Editing a nanobody against a bacterial inner membrane protein

The surface that this nanobody covered was made mainly of an exposed helix, the loop that followed it and the strand beyond, a patch where acidic and basic side chains lay beside a small hydrophobic spot. It belonged to a bacterial inner membrane protein, of which the sequence here may be a single domain. All structures and binding outcomes below were computed predictions, with no affinity measurements behind them.

Target sequence: MFKIAIGGQLNKNEIQDCLIKYGAGKITSDIFTDMDAAMKVKNGSFDYYVGACQSGAGGALAMAYALIGRDKCATIANALAQPSEANISQLIDQGKKAFGFTNDRVENSVKALCTVLLAEK

Starting nanobody: QLQLVESGGGLVQAGGSLRLSCTASGSAEVMGWFRQGPGKEREFVASIRWSTGRIYYADSVKGRFTISRDNAKNTLYLQMNSLKSEDTAVYYCAAYNYTSSGRLIQHWGKGTRVTVSS

Predicted structure:
Amino acid sequence: MFKIAIGGQLNKNEIQDCLIKYGAGKITSDIFTDMDAAMKVKNGSFDYYVGACQSGAGGALAMAYALIGRDKCATIANALAQPSEANISQLIDQGKKAFGFTNDRVENSVKALCTVLLAEK
Amino acid sequence: QLQLVESGGGLVQAGGSLRLSCTASGSAEVMGWFRQGPGKEREFVASIRWSTGRIYYADSVKGRFTISRDNAKNTLYLQMNSLKSEDTAVYYCAAYNYTSSGRLIQHWGKGTRVTVSS
Repeated sequence: MFKIAIGGQLNKNEIQDCLIKYGAGKITSDIFTDMDAAMKVKNGSFDYYVGACQSGAGGALAMAYALIGRDKCATIANALAQPSEANISQLIDQGKKAFGFTNDRVENSVKALCTVLLAEK
Repeated sequence: QLQLVESGGGLVQAGGSLRLSCTASGSAEVMGWFRQGPGKEREFVASIRWSTGRIYYADSVKGRFTISRDNAKNTLYLQMNSLKSEDTAVYYCAAYNYTSSGRLIQHWGKGTRVTVSS
């Protein structure tokens, strides 16, 4: 059972709806400001941070960089690249806790993230 | 405590139709349907965000199932057409509402059984 803190700049309801769609009833989520979402992951209340912004994933991850640490953050999709399950699996194995993507990649990013998380029985 | 009451399950021939209903005891932000077939994990079927009407479907049911709502009755519907044997499952209503602290809490119904015979 995973708890996802939704932060970032944009599309927070869409991210939550996709987490419901692809989470198989095993993933819960709450919507926060980007600062609060980063704090919930920093203090261990939530397992992962996700967020979207309009261009580049840096805006989605600004507070996660500051509060969780840049070494625990990763961009998983943007205008130049679709998300990859293999890459996300590697990022999670490396201890990444915060994932950013552009708003045109929301459904595919959430789908790929959920697939990887649910495979980790 | 939000209560969800499903109805409409039953036995139906392949190719047939069935309509499920789920009445909620209060408001919800998102409502949807999940199902669990024999020996399988529970899977998403469809959802609707109550305030906007935005709808999502599992790929396996697109074009055959239609989710809809009646806001006045706090009731969610699932129209299931062109049923297949692989649609046999217990169908669960799910609802998501906010607590006073702003947390989104997931609630489940007891389920209604749908059996599709060939």

Residues were numbered sequentially along each chain, without an antibody numbering scheme. In the starting model, the target helix, including N13, Q16, D17, I20 and K21, met binder residues V30, F44, R49, Y56, Y57 and Y96. Binder F34 and E41 reached A24 and K26 in the target loop, while binder R103 and L104, both in CDR3, met D30 on the target strand. Each variant was made from the best design so far, called the parent, and compared with it.

Variant 1. When R49T was introduced, the predicted verdict for binding was severe impairment. Binder R49, in CDR2, had lain against N13 and D17 of the target helix, hydrogen-bonded to Q16 and formed a salt bridge with D17. Threonine, short and uncharged, probably could replace neither its reach nor its charge. The variant had no reliable placement on the target and was dropped.

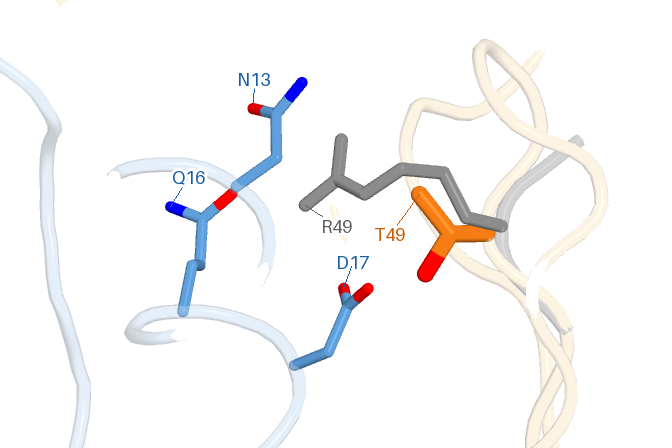
R49T is shown by target N13, Q16 and D17, with the variant laid onto the parent's pose, the old side chain gray, the new one orange and target residues blue. The close-ups each come from a single predicted structure, whose polar contacts are dashed; the text goes by what most predictions agree on, which may be fewer bonds.

Variant 2. It seemed from the prediction that Y56R, placed in the parent, was highly unfavorable to binding. The binder's tyrosine had rested on target D17, C18 and K21. Arginine might have paired with D17, but it removed an aromatic face and put positive charge near K21. Either could explain why no dependable pose emerged, and the tyrosine was kept.

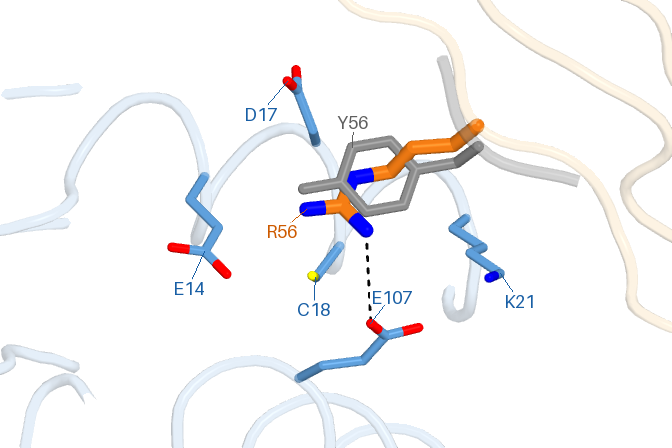
Y56R is shown with target E14, D17, C18, K21 and E107.

Variant 3. For predicted binding to the target, R49F/L104I was very harmful. Phenylalanine could not supply the polar bonds of binder R49 to target Q16 and D17. Binder L104 had leaned on target Q16 and made a backbone hydrogen bond to D30, and isoleucine moved its branch point closer to the backbone. With the complex unresolved, the two effects could not be separated, and neither edit was retained.

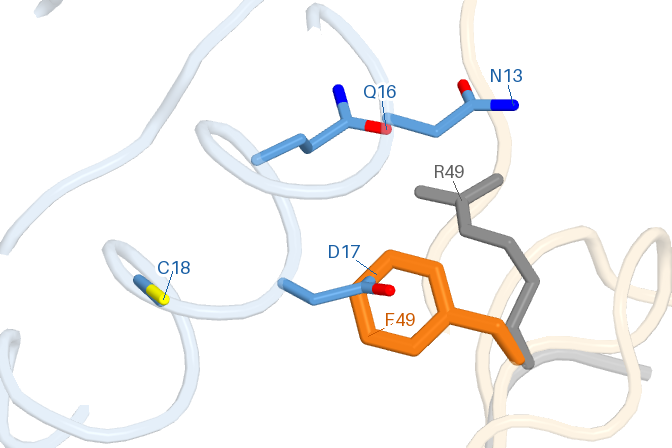
R49F is shown on the parent's pose beside target N13, Q16, D17 and C18.

Variant 4. R49T/G102F, placed in the parent, shifted modelled binding sharply for the worse. Binder G102 had only grazed target D30, and a large ring there did not restore a credible pose once the arginine was gone. Because R49T had been very damaging alone, this discarded variant said little about G102F itself.

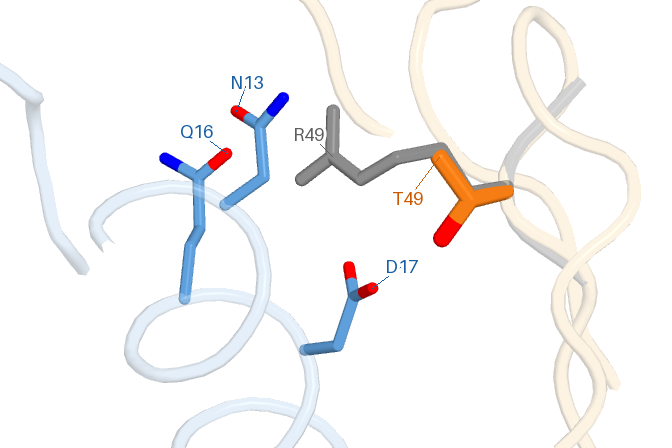
R49T from this variant is overlaid on the parent's pose near target N13, Q16 and D17.

Variant 5. R103D was noted to weaken predicted affinity greatly. Binder R103 had formed a salt bridge with target D30 and rested against F46, although it also sat near the positive target K40. Aspartate might have suited K40, but it probably repelled D30 and was too short to cover F46. No trustworthy pose was found, and the parent stood.

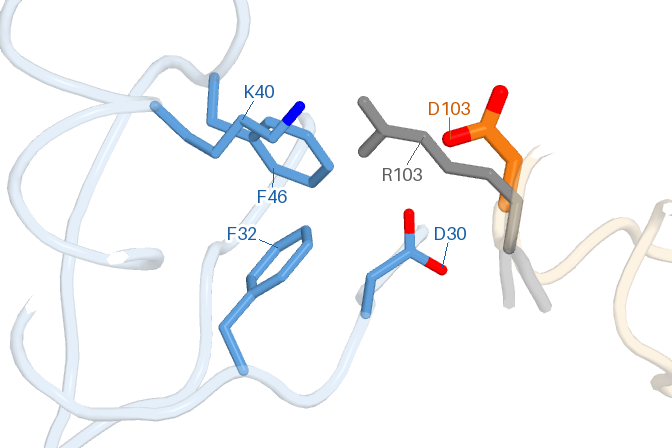
R103D is shown with target D30, F32, K40 and F46.

Variant 6. With R49H introduced, the computed verdict was a large loss of binding. Histidine can form hydrogen bonds, but it is shorter than arginine and mostly uncharged at neutral pH, so it was probably a poor partner for target D17. The binder could not be placed with confidence, and the edit was set aside.

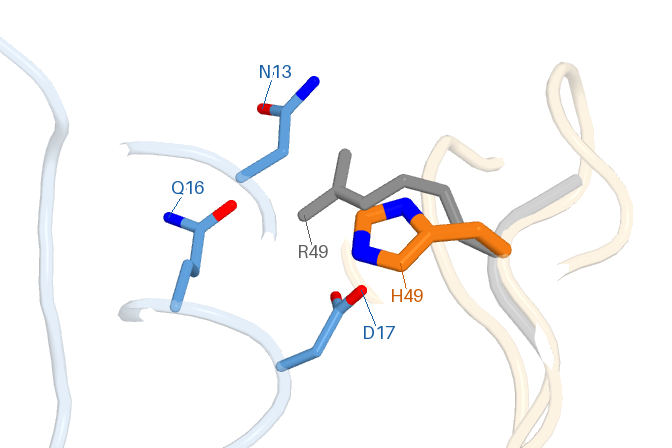
R49H is shown on the parent's pose with target N13, Q16 and D17.

Variant 7. R103K/L104V appeared strongly unfavorable to predicted binding. Lysine kept the positive charge facing target D30 but lacked arginine's flat guanidinium group, while valine offered less reach toward target Q16. Conservative as both edits looked, together they left no convincing pose. Either or both could have been responsible, and neither went forward.

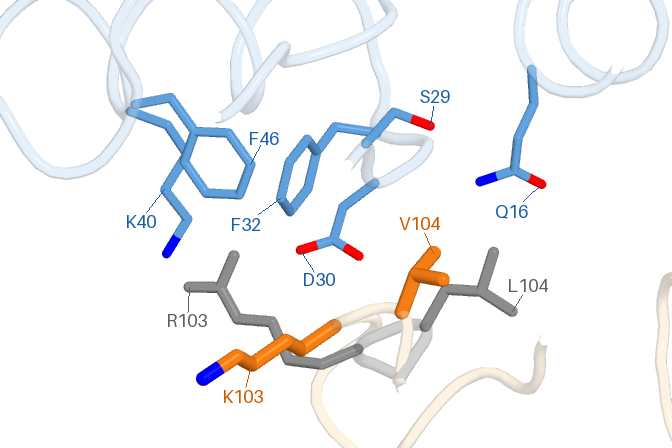
R103K/L104V is shown with target Q16, S29, D30, F32, K40 and F46.

Variant 8. For modelled binding, L104R was very harmful. The hydrogen bond from binder L104 to target D30 involved the backbone, so in principle it could have survived a new side chain. Perhaps the long, charged arginine did not fit where leucine had met target Q16, although the pose was too uncertain to confirm this. Leucine stayed.

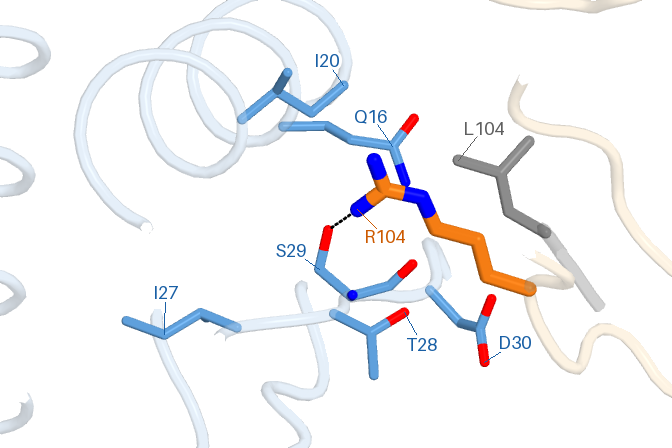
L104R is shown among target Q16, I20, I27, T28, S29 and D30.

Variant 9. R49N, placed in the parent, moved predicted binding far in the unfavorable direction. Asparagine offered hydrogen-bonding groups, but no charge for target D17 and probably too little length to span N13 and Q16 as well. The variant found no settled position and was dropped, suggesting that polarity alone was insufficient here.

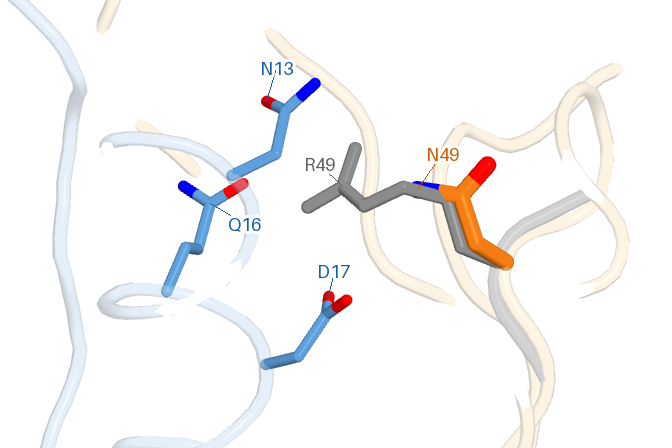
R49N is laid onto the parent's pose next to target N13, Q16 and D17.

Variant 10. T99S was noted to improve predicted affinity. Neither threonine nor serine at this position in the binder's CDR3 kept a steady contact with the target, so the contacts did not explain the gain. Removing a methyl group may have altered the loop's preferred shape. This variant became the parent.

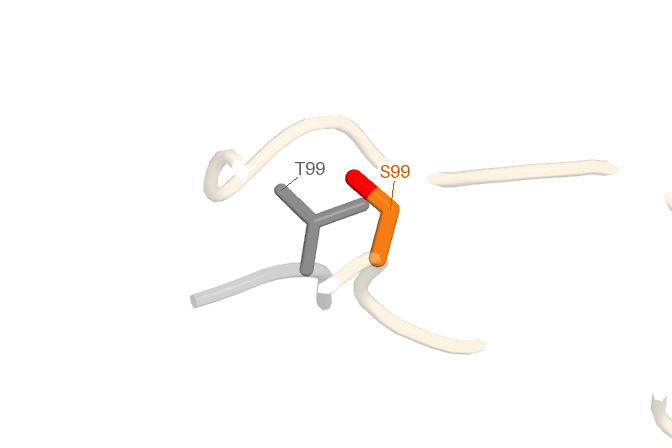
T99S is shown with no target residue close enough to be drawn.

Variant 11. When R54K/N97R was introduced, the predicted verdict was improvement. Binder R54 had brushed target E14 and D17, whereas lysine brushed only D17. Binder position 97 had no lasting target contact before or after. The added positive charge might have complemented the target's acidic residues at a distance, but no direct contact accounted for the result and neither edit was tested alone. Both joined T99S in the new parent.

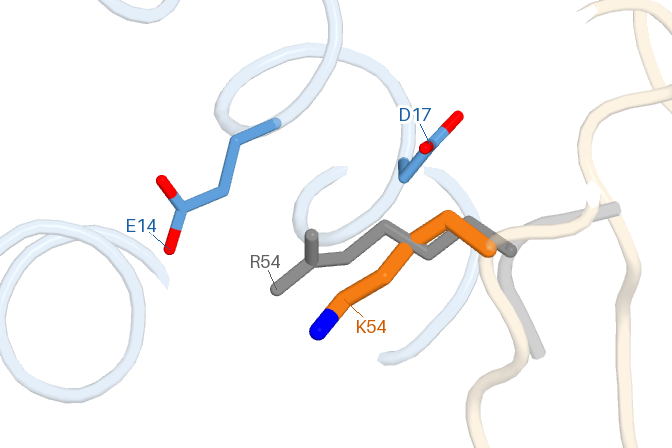
R54K is shown with target E14 and D17.

Variant 12. It seemed that Y96P/R103N, placed in the parent, was very unfavorable to computed binding. Binder Y96 had covered target I20, and R103 had paired with target D30. The variant adopted a different pose, with P96 against target L80 and A81, and N103 hydrogen-bonded to the backbone of target T75. These new contacts probably reflected a binder that had lost its hold on the original site, and the pair was rejected.

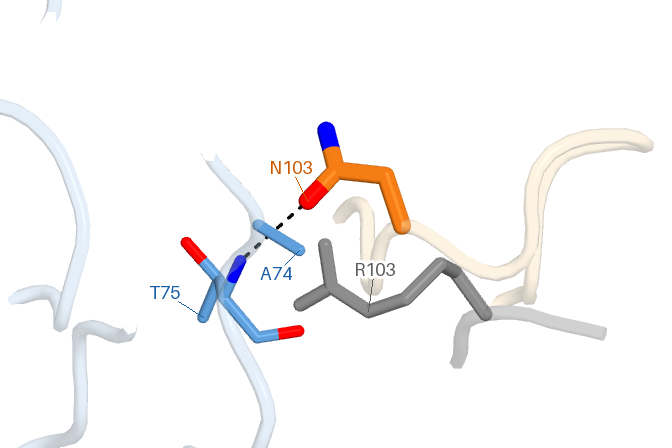
R103N is shown by target A74 and T75, with the old binder laid onto the new pose.

Variant 13. For predicted binding, Y98S/L104N was essentially inconsequential. Binder Y98 had only skimmed target Q16, D30 and I31, whereas serine hydrogen-bonded to D30. Binder N104 kept the backbone hydrogen bond to D30 but lay against target T28 instead of Q16. Elsewhere, binder Q106 gained contact with T28, and R103 lost its salt bridge to D30. Gains and losses may have cancelled, and the parent was unchanged.

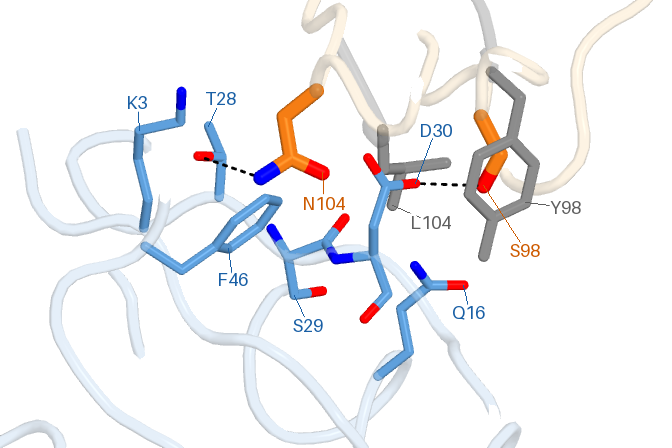
Y98S/L104N is shown with target K3, Q16, T28, S29, D30 and F46, with the old binder laid onto the new pose.

Variant 14. Y56W/Q106S, placed in the parent, shifted expected binding steeply downward. Tryptophan kept the tyrosine's contacts, reached target E14 and E107, and hydrogen-bonded to D17, while serine gave up the faint contact of binder Q106 with target G25. Binder Y98 gained a hydrogen bond to target Q16 and contact with D30, and R103 settled against target K3. However, target D30 lost both its salt bridge with R103 and its backbone hydrogen bond with L104. Weakening that attachment to the strand may have outweighed all the additions. Neither edit could be blamed alone, and both were dropped.

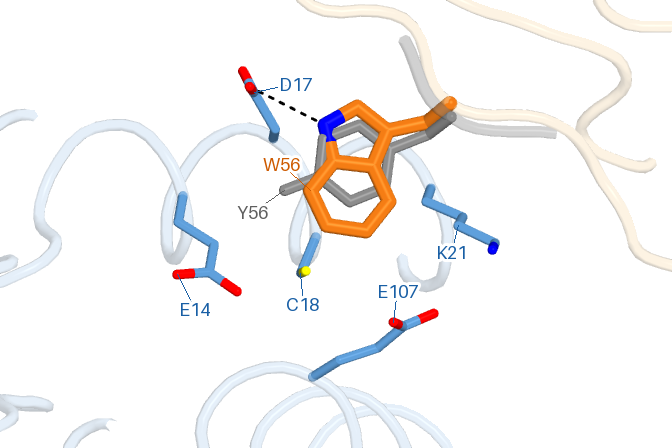
Y56W is shown with target E14, D17, C18, K21 and E107.

Variant 15. V30I was noted to raise predicted affinity. This binder CDR1 residue rested on target I20 both before and after, and the extra carbon of isoleucine plausibly filled that hydrophobic contact better. The gain came even though binder R49 no longer pressed against target D17, while keeping its salt bridge, and binder Y56 lost contact with target C18. The edit was carried into the parent.

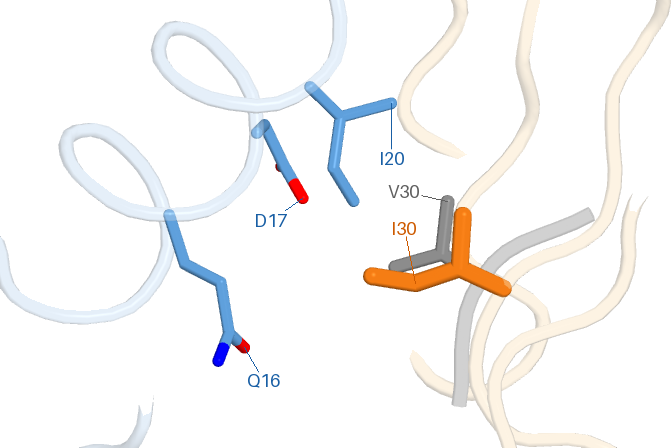
V30I is shown with target Q16, D17 and I20.

Variant 16. With R49Q introduced, the modelled verdict for binding was severe impairment. In this parent, binder R49 hydrogen-bonded to target N13 and Q16 and paired with D17. Glutamine was longer than asparagine but equally neutral, and it too gave no reliable pose. The arginine was kept, its combination of length and charge apparently being what the helix required.

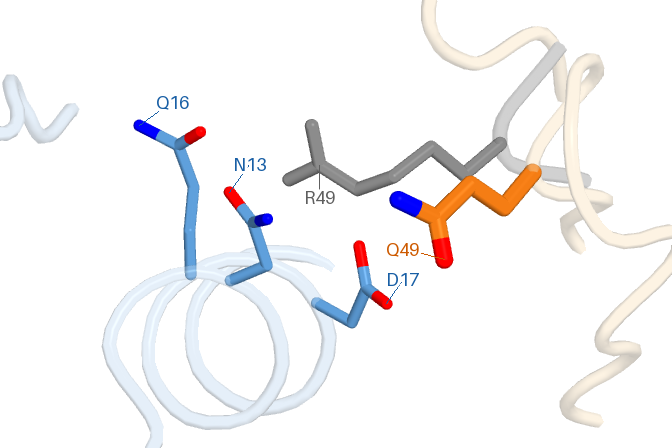
R49Q is shown with target N13, Q16 and D17.

The best design overall was variant 15, which carried V30I/R54K/N97R/T99S. It was predicted to bind far better than the starting nanobody, and its interface was modelled with confidence.

Final nanobody: QLQLVESGGGLVQAGGSLRLSCTASGSAEIMGWFRQGPGKEREFVASIRWSTGKIYYADSVKGRFTISRDNAKNTLYLQMNSLKSEDTAVYYCAAYRYSSSGRLIQHWGKGTRVTVSS

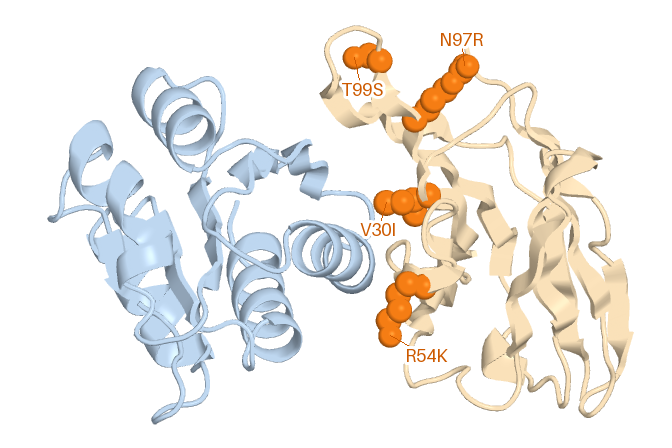
The whole final complex is shown with the target pale blue, the binder pale orange and the side chains that differ from the start as orange spheres.

Taken together, the predictions favored a binder that held the target's helix and strand at once. On the helix, they favored arginine at binder position 49, facing target N13, Q16 and D17, and tyrosine at 56, lying over target D17 and K21. Target I20 was best covered by hydrophobic binder residues, with I30 preferred to valine and supported by F44 and Y96. Other contacts were present but never tested by an edit: binder F34 and W108 on the target loop, the salt bridge from binder E41 to target K26, and the backbone hydrogen bond between binder Y57 and target K21.

On the strand, the predictions favored keeping target D30 engaged, through arginine at binder position 103 and a backbone hydrogen bond at 104, where leucine served and asparagine was tolerated alongside Y98S. At the binder's margins, they favored S99 and the K54/R97 pair, for reasons the contacts left unclear. They argued against replacing R49, putting arginine at 56 or 104, reversing the charge at 103, or accepting extra contacts on the helix at the expense of the bonds to target D30.